The target is a PIN domain-containing protein.

Target sequence: MVAYLDCSVLLRYVLLGDTGLRHAMNFPTLVSSELLEIECRRTISRCRLQNELDDTGVVQALLRLDETFEMMDLVEMDAGIKRRAMGSFPVVIKTLDALHLATALALAEQEDQASIQVFSYDKAMNLCARALGFGAPLLV

Starting nanobody (numbered sequentially, not by an antibody scheme): EVQLVESGGGLVQAGGSLRLSCAASGSITRIKGMGWYRQAPGKQRVVVASIFSESFISYSNSVKGRFTISRDNAKNTVYLQMNSLKPEDTAVYYCWLVQGFRVQYWGQGTQVTVSS

Folding the sequences together gives this model.
Amino acid sequence: MVAYLDCSVLLRYVLLGDTGLRHAMNFPTLVSSELLEIECRRTISRCRLQNELDDTGVVQALLRLDETFEMMDLVEMDAGIKRRAMGSFPVVIKTLDALHLATALALAEQEDQASIQVFSYDKAMNLCARALGFGAPLLV
Amino acid sequence: EVQLVESGGGLVQAGGSLRLSCAASGSITRIKGMGWYRQAPGKQRVVVASIFSESFISYSNSVKGRFTISRDNAKNTVYLQMNSLKPEDTAVYYCWLVQGFRVQYWGQGTQVTVSS
Repeated sequence: MVAYLDCSVLLRYVLLGDTGLRHAMNFPTLVSSELLEIECRRTISRCRLQNELDDTGVVQALLRLDETFEMMDLVEMDAGIKRRAMGSFPVVIKTLDALHLATALALAEQEDQASIQVFSYDKAMNLCARALGFGAPLLV
Repeated sequence: EVQLVESGGGLVQAGGSLRLSCAASGSITRIKGMGWYRQAPGKQRVVVASIFSESFISYSNSVKGRFTISRDNAKNTVYLQMNSLKPEDTAVYYCWLVQGFRVQYWGQGTQVTVSS
């Protein structure tokens, strides 16, 4: 029982207090790609530079972000994951989404990881995840 | 190797309370999360509650407001305080623990029976 989280879920929790992350916490194992930390930290930095957050807002966002990472496992992108991300997908998706879904596919190859739920607010990523046979609990 | 031992199950009348405990022993490193699932007769195992930290606690909708999860980090023990019990809460309750890289441990379960 595994929840795969993308950056959109973490950022909505960290910046807006959204409940998507709390639904994912019903799963004992919370995973993502090593890309996740890069994506989230760059977005928070951008928000500060564009005055969408003040100094206090950045501190609180980074504290919440660090807490979420402590309960997660971040999977390294090996050559196999990169190669799969270069391949075809059943729905048109962006490169970062392809890297995330290739990571989820690599996790699904393990015996204990047969049922993976992809948590994202990105519609194209959710449609692609469903087409690949993953659950997509946040798909509207 | 981690071993989980549940206790505190039993028979109780509707409206009553029980407190479940689950103690972890063995090769404990850094616990990421602990929680409870339950399995009613003939049904799939479903979530009850999880705790990853004081700031990260989650409950299923069917138990919100009635059940409280807590953790004693010094004892590596998770608790489930179950109040206002209903016959629908009758199940085997399983404890789980996650540590390391995606390593899950599960207890053998404790029976909770709520009579009407």

All structures here were predicted, and every verdict on binding was computed from them rather than measured.

## Round 1: K32G/S58L

The binder's K32, in CDR1, touched target M71 and the M72 backbone and formed a salt bridge with D73. S58, in CDR2, touched target M25 and hydrogen-bonded to N26 and the R22 backbone. K32G/S58L ranked far lower than the starting design, which remained the reference. No reliable pose emerged, perhaps because both mutations removed polar anchors.

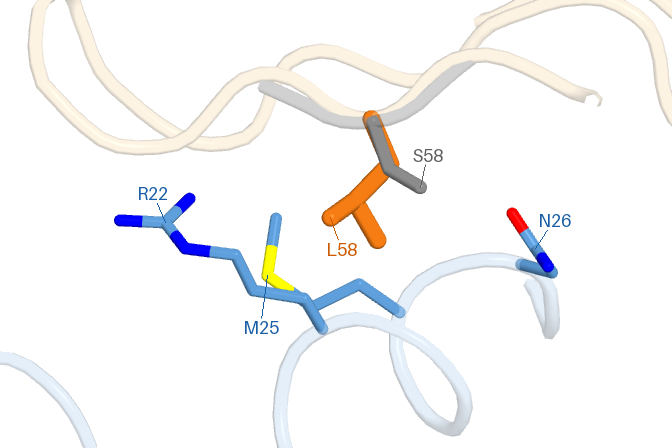
S58L overlaid on the earlier pose, with the old side chain gray, the new one orange and target R22, M25 and N26 blue. Here and below, any dashes link polar atoms that lie close in one sampled model; the text follows the consensus of the predictions, so the two can differ.

## Round 2: F56Y/S58R/G100R

F56 lay against target Y13, M25, E67, T68 and M71, S58 bridged R22 and N26, and the binder's G100, in CDR3, grazed target D73. Together, F56Y/S58R/G100R was predicted to be strongly deleterious. The binder could not be placed with confidence, leaving the cause unresolved.

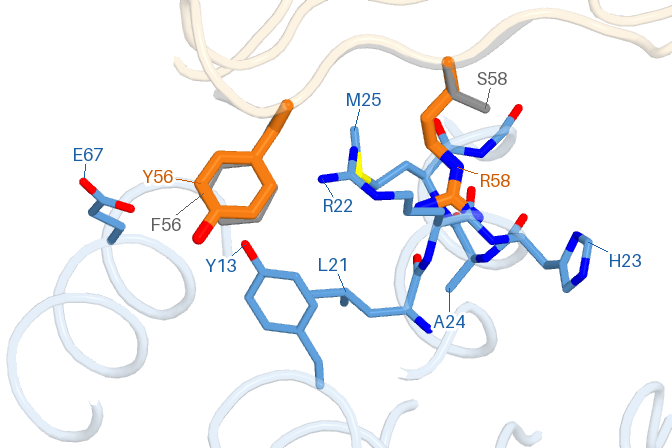
F56Y and S58R overlaid on the earlier pose, near target Y13, R22, M25 and N26.

## Round 3: F101Y

F101Y added a hydroxyl to a CDR3 ring resting on target D73 and V75. The variant ranked lower. The tyrosine lay instead against target V2, V31 and L107, with hydrogen bonds to D73 and L107, while the binder's R102 lost its packing on T29 and V31 and its backbone bond to D73. The new contacts probably came at this neighbor's expense.

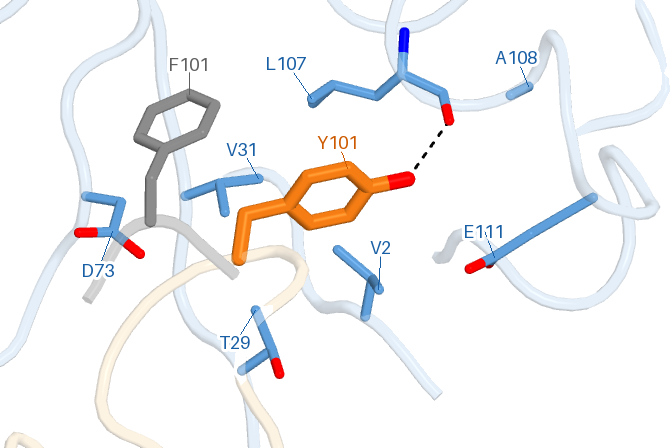
F101Y near target V2, V31, D73 and L107, with the old binder overlaid on the new pose.

## Round 4: F52Y

In CDR2, F52 occupied a hydrophobic patch formed by target M25, L30 and M71. The prediction for F52Y was deleterious. Tyrosine kept that packing and added hydrogen bonds to the target backbone at M25, F27 and P28, so the contacts alone did not explain the drop. Burying the hydroxyl may have cost more than those bonds returned.

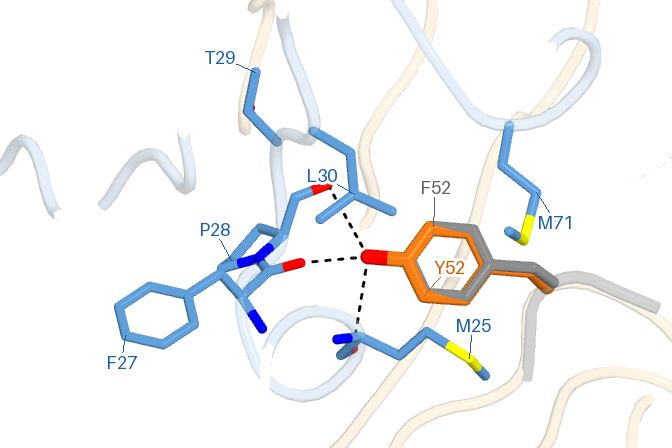
F52Y beside target M25, F27, P28, L30 and M71.

## Round 5: S50P

S50P replaced a CDR2 serine that hydrogen-bonded to the backbone of target M25. It ranked higher and became the reference. Proline rested against M25, although the binder's S58 lost its contacts with M25 and N26, and Q104 came off target P28. A rigid, nonpolar ring may have suited the methionine better, or steadied the start of CDR2.

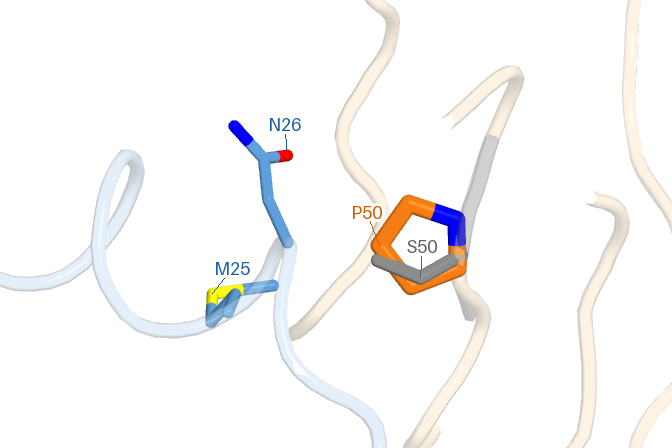
S50P next to target M25 and N26.

## Round 6: F56W/F101N

This pair enlarged F56, on the target's helical surface around Y13, M25 and M71, and made F101, on target D73 and V75, small and polar. It was predicted to be deleterious. W56 reached target L21 but left E67 and T68, and N101 found no stable partner. Target D73 traded its salt bridge from the binder's K32 to R102 and lost its bond to the R102 backbone. Extra bulk at 56 or rearrangement around D73 could have been responsible.

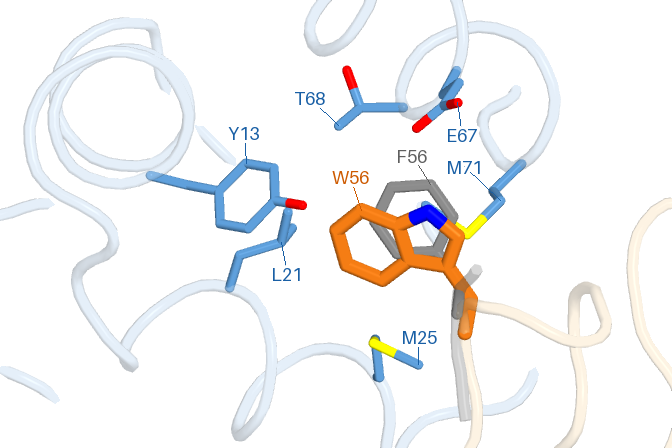
F56W among target Y13, L21, M25 and M71.

## Round 7: F56L

F56L put a smaller aliphatic side chain on that same helical surface. Predicted to be beneficial, it joined S50P in the reference. Leucine kept target Y13, M25, E67 and M71, giving up only T68. The binder's S53 and S55 gained hydrogen bonds to target E67, and S58 bonded to the R22 backbone. Less bulk probably let CDR2 settle closer while still covering the hydrophobic patch.

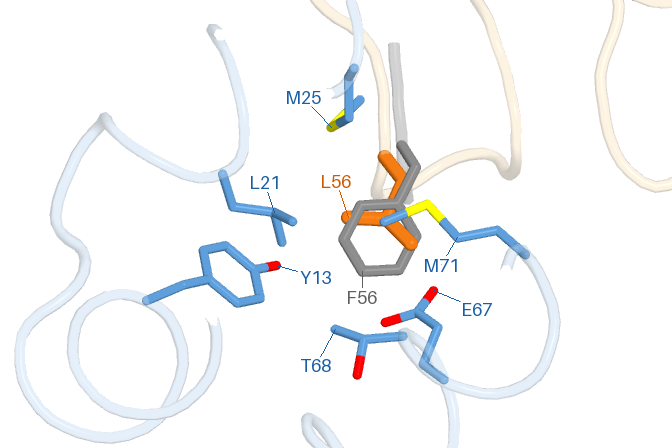
F56L among target Y13, M25, E67, T68 and M71.

## Round 8: S58N/Q104E

S58 now held only the backbone of target R22, while Q104, in CDR3, hydrogen-bonded to target T29 and the M1 backbone. With S58N/Q104E the design ranked higher, and both mutations were kept. N58 retained the backbone bond, leaned on R22 and reached N26. E104 kept T29 and exchanged M1 for packing against target P28. Asparagine's bridging amide offered a plausible explanation, but neither mutation was tested alone.

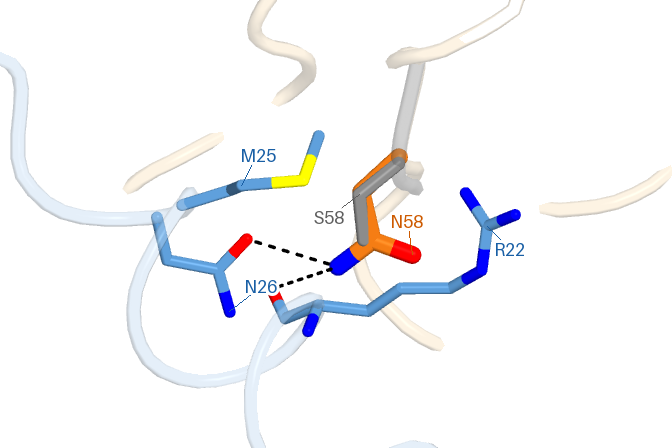
S58N with target R22, M25 and N26.

## Round 9: P50D/R102Y

P50 sat on target M25. The binder's R102 stretched across target T29, V31, D73 and L107, with hydrogen bonds to D73 and Q110 and a salt bridge to E111. P50D/R102Y ranked far below the reference and gave no trustworthy pose. Placing a charge beside methionine, losing arginine's reach and charge, or both could account for this.

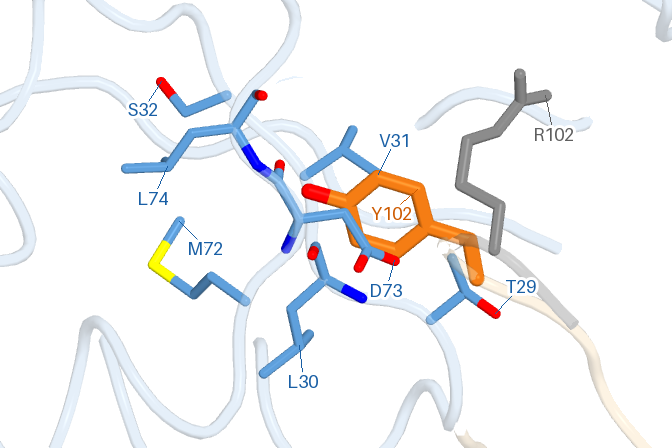
R102Y overlaid on the earlier pose, near target T29, V31 and D73.

## Round 10: K32S/S53A

K32 lay on target M71 and paired with D73, and the binder's S53 hydrogen-bonded to target E67. Trimming both with K32S/S53A was predicted to be highly deleterious. There was no dependable pose to inspect. As in round 1, the lysine had been removed, which suggested that its salt bridge mattered, though a second mutation accompanied it each time.

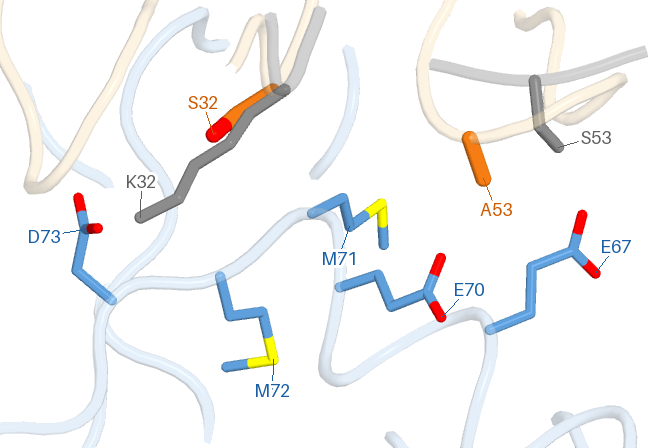
K32S and S53A overlaid on the earlier pose, near target E67, M71 and D73.

## Round 11: F101P/R102K

These mutations altered adjacent CDR3 residues: F101, on target D73 and V75, and R102, spanning the target's strands and the helix bearing L107. The result ranked much lower. P101 touched only D73, K102 made just a hydrogen bond to the L107 backbone, and the binder's W106 left target P28. Positive charge alone apparently could not replace arginine, although proline may also have distorted the loop.

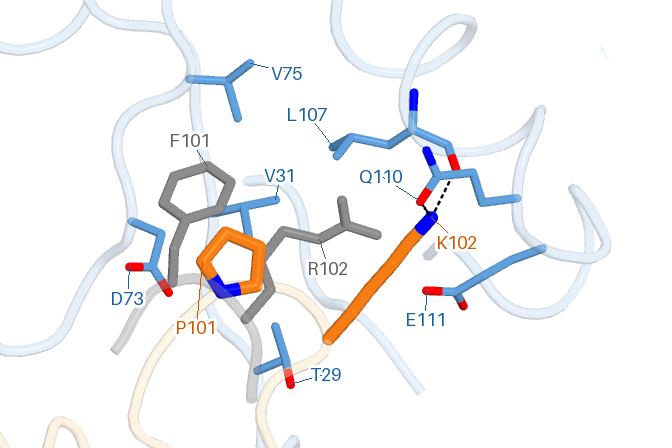
F101P and R102K with target T29, V31, D73, V75 and L107.

## Round 12: R30K

R30, in CDR1, formed a salt bridge with target E70. R30K was predicted to be neutral, and the reference kept its arginine. Lysine made the same bridge, so either positive side chain seemed to serve here.

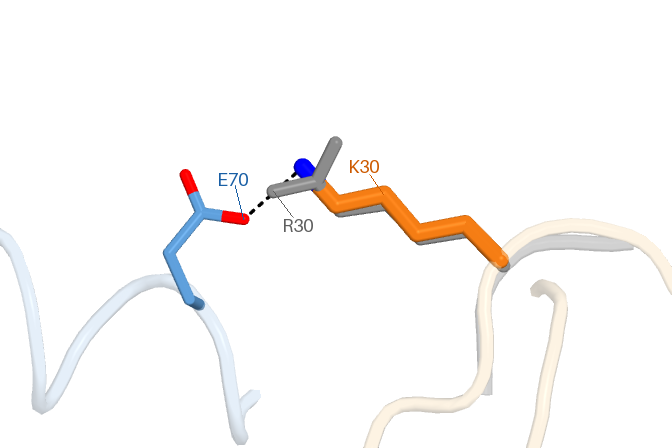
R30K opposite target E70.

## Round 13: F52H/I57V/F101V

F52 touched target M25, P28, L30 and M71, the backbone of the binder's I57 bonded to target R22, and F101 still covered D73 and V75. F52H/I57V/F101V ranked higher and became the reference.

H52 hydrogen-bonded to target E70 and rested against E70 and M71, V57 kept the backbone bond, and V101 only brushed D73. Elsewhere in the binder, K32 gained packing on target M72, the S55 backbone bonded to R22, and R102 swapped its backbone bond to D73 for a salt bridge. The new polar contacts may have outweighed the lost packing, but no single mutation could be credited.

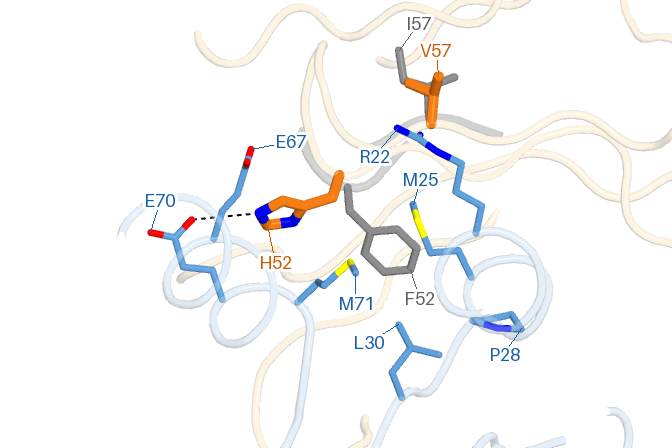
F52H and I57V with target R22, M25, E70 and M71.

## Round 14: N58Q/E104L

N58 linked target R22 and N26, and the binder's E104 hydrogen-bonded to target T29. N58Q/E104L was predicted to be deleterious. Both positions lost their hydrogen bonds, leaving Q58 against R22 and L104 against target P28, which the binder's W106 no longer touched. Packing seemed a poor substitute for well-placed polar groups.

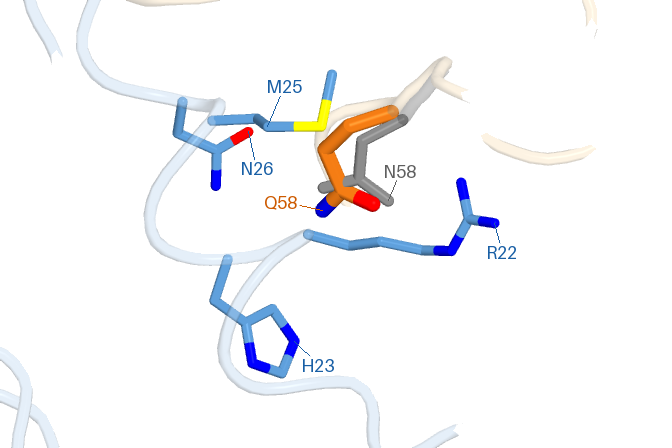
N58Q beside target R22, H23 and N26.

## Round 15: N58R

N58R alone put a long, charged side chain where asparagine joined target R22 and N26. It ranked far lower. Arginine kept those contacts and added target H23, so its own contacts did not explain the fall. However, the binder's H52 traded packing on target E70 for M25, and S55 lost its bond to R22. Bulk or repulsion near R22 may have unsettled CDR2.

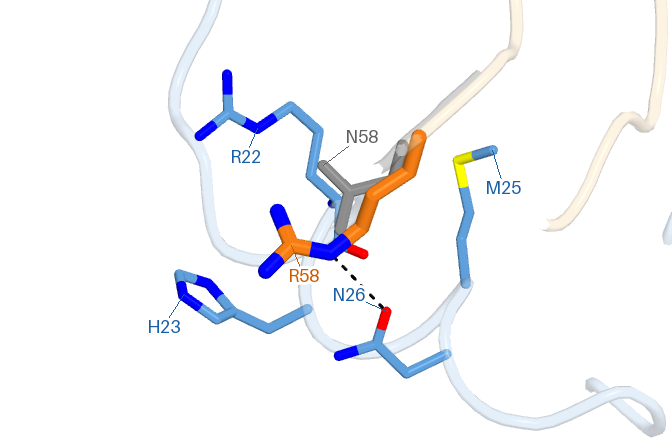
N58R beside target R22, H23 and N26.

## What the target wants from a binder

The best design came from round 13. It carried S50P/F52H/F56L/I57V/S58N/F101V/Q104E and ranked far higher than the start, with a confidently predicted interface.

Final sequence: EVQLVESGGGLVQAGGSLRLSCAASGSITRIKGMGWYRQAPGKQRVVVAPIHSESLVNYSNSVKGRFTISRDNAKNTVYLQMNSLKPEDTAVYYCWLVQGVRVEYWGQGTQVTVSS

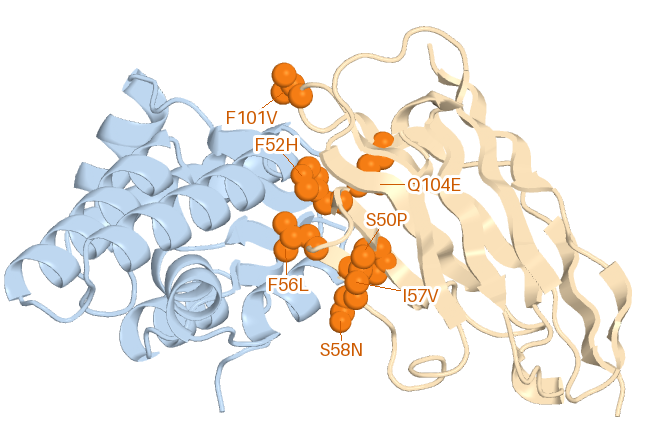
The final complex, with the target pale blue, the binder pale orange and side chains that differ from the start as orange spheres.

Against the target's helices, the predictions favored a compact CDR2: proline at 50 on target M25, leucine at 56 on Y13, M25 and M71, and a short amide at 58 between R22 and N26. The binder's S53 and S55 supplied hydrogen bonds to target E67, and H52 to E70.

Along the target's strands, they favored keeping the binder's K32 and R102 paired with D73, and a polar residue at 104 bonded to T29. The binder's Y37, W96, V98 and W106 surrounded target P28, though none was varied. Position 101 did not need an aromatic ring in the final context.

The predictions disfavored tyrosine at 52 or 101 and arginine at 58, each tested alone. Less certainly, since the evidence came from combined mutations, they argued against replacing K32 or R102, a charge at 50, larger rings at 56, and leucine or glutamine at 58.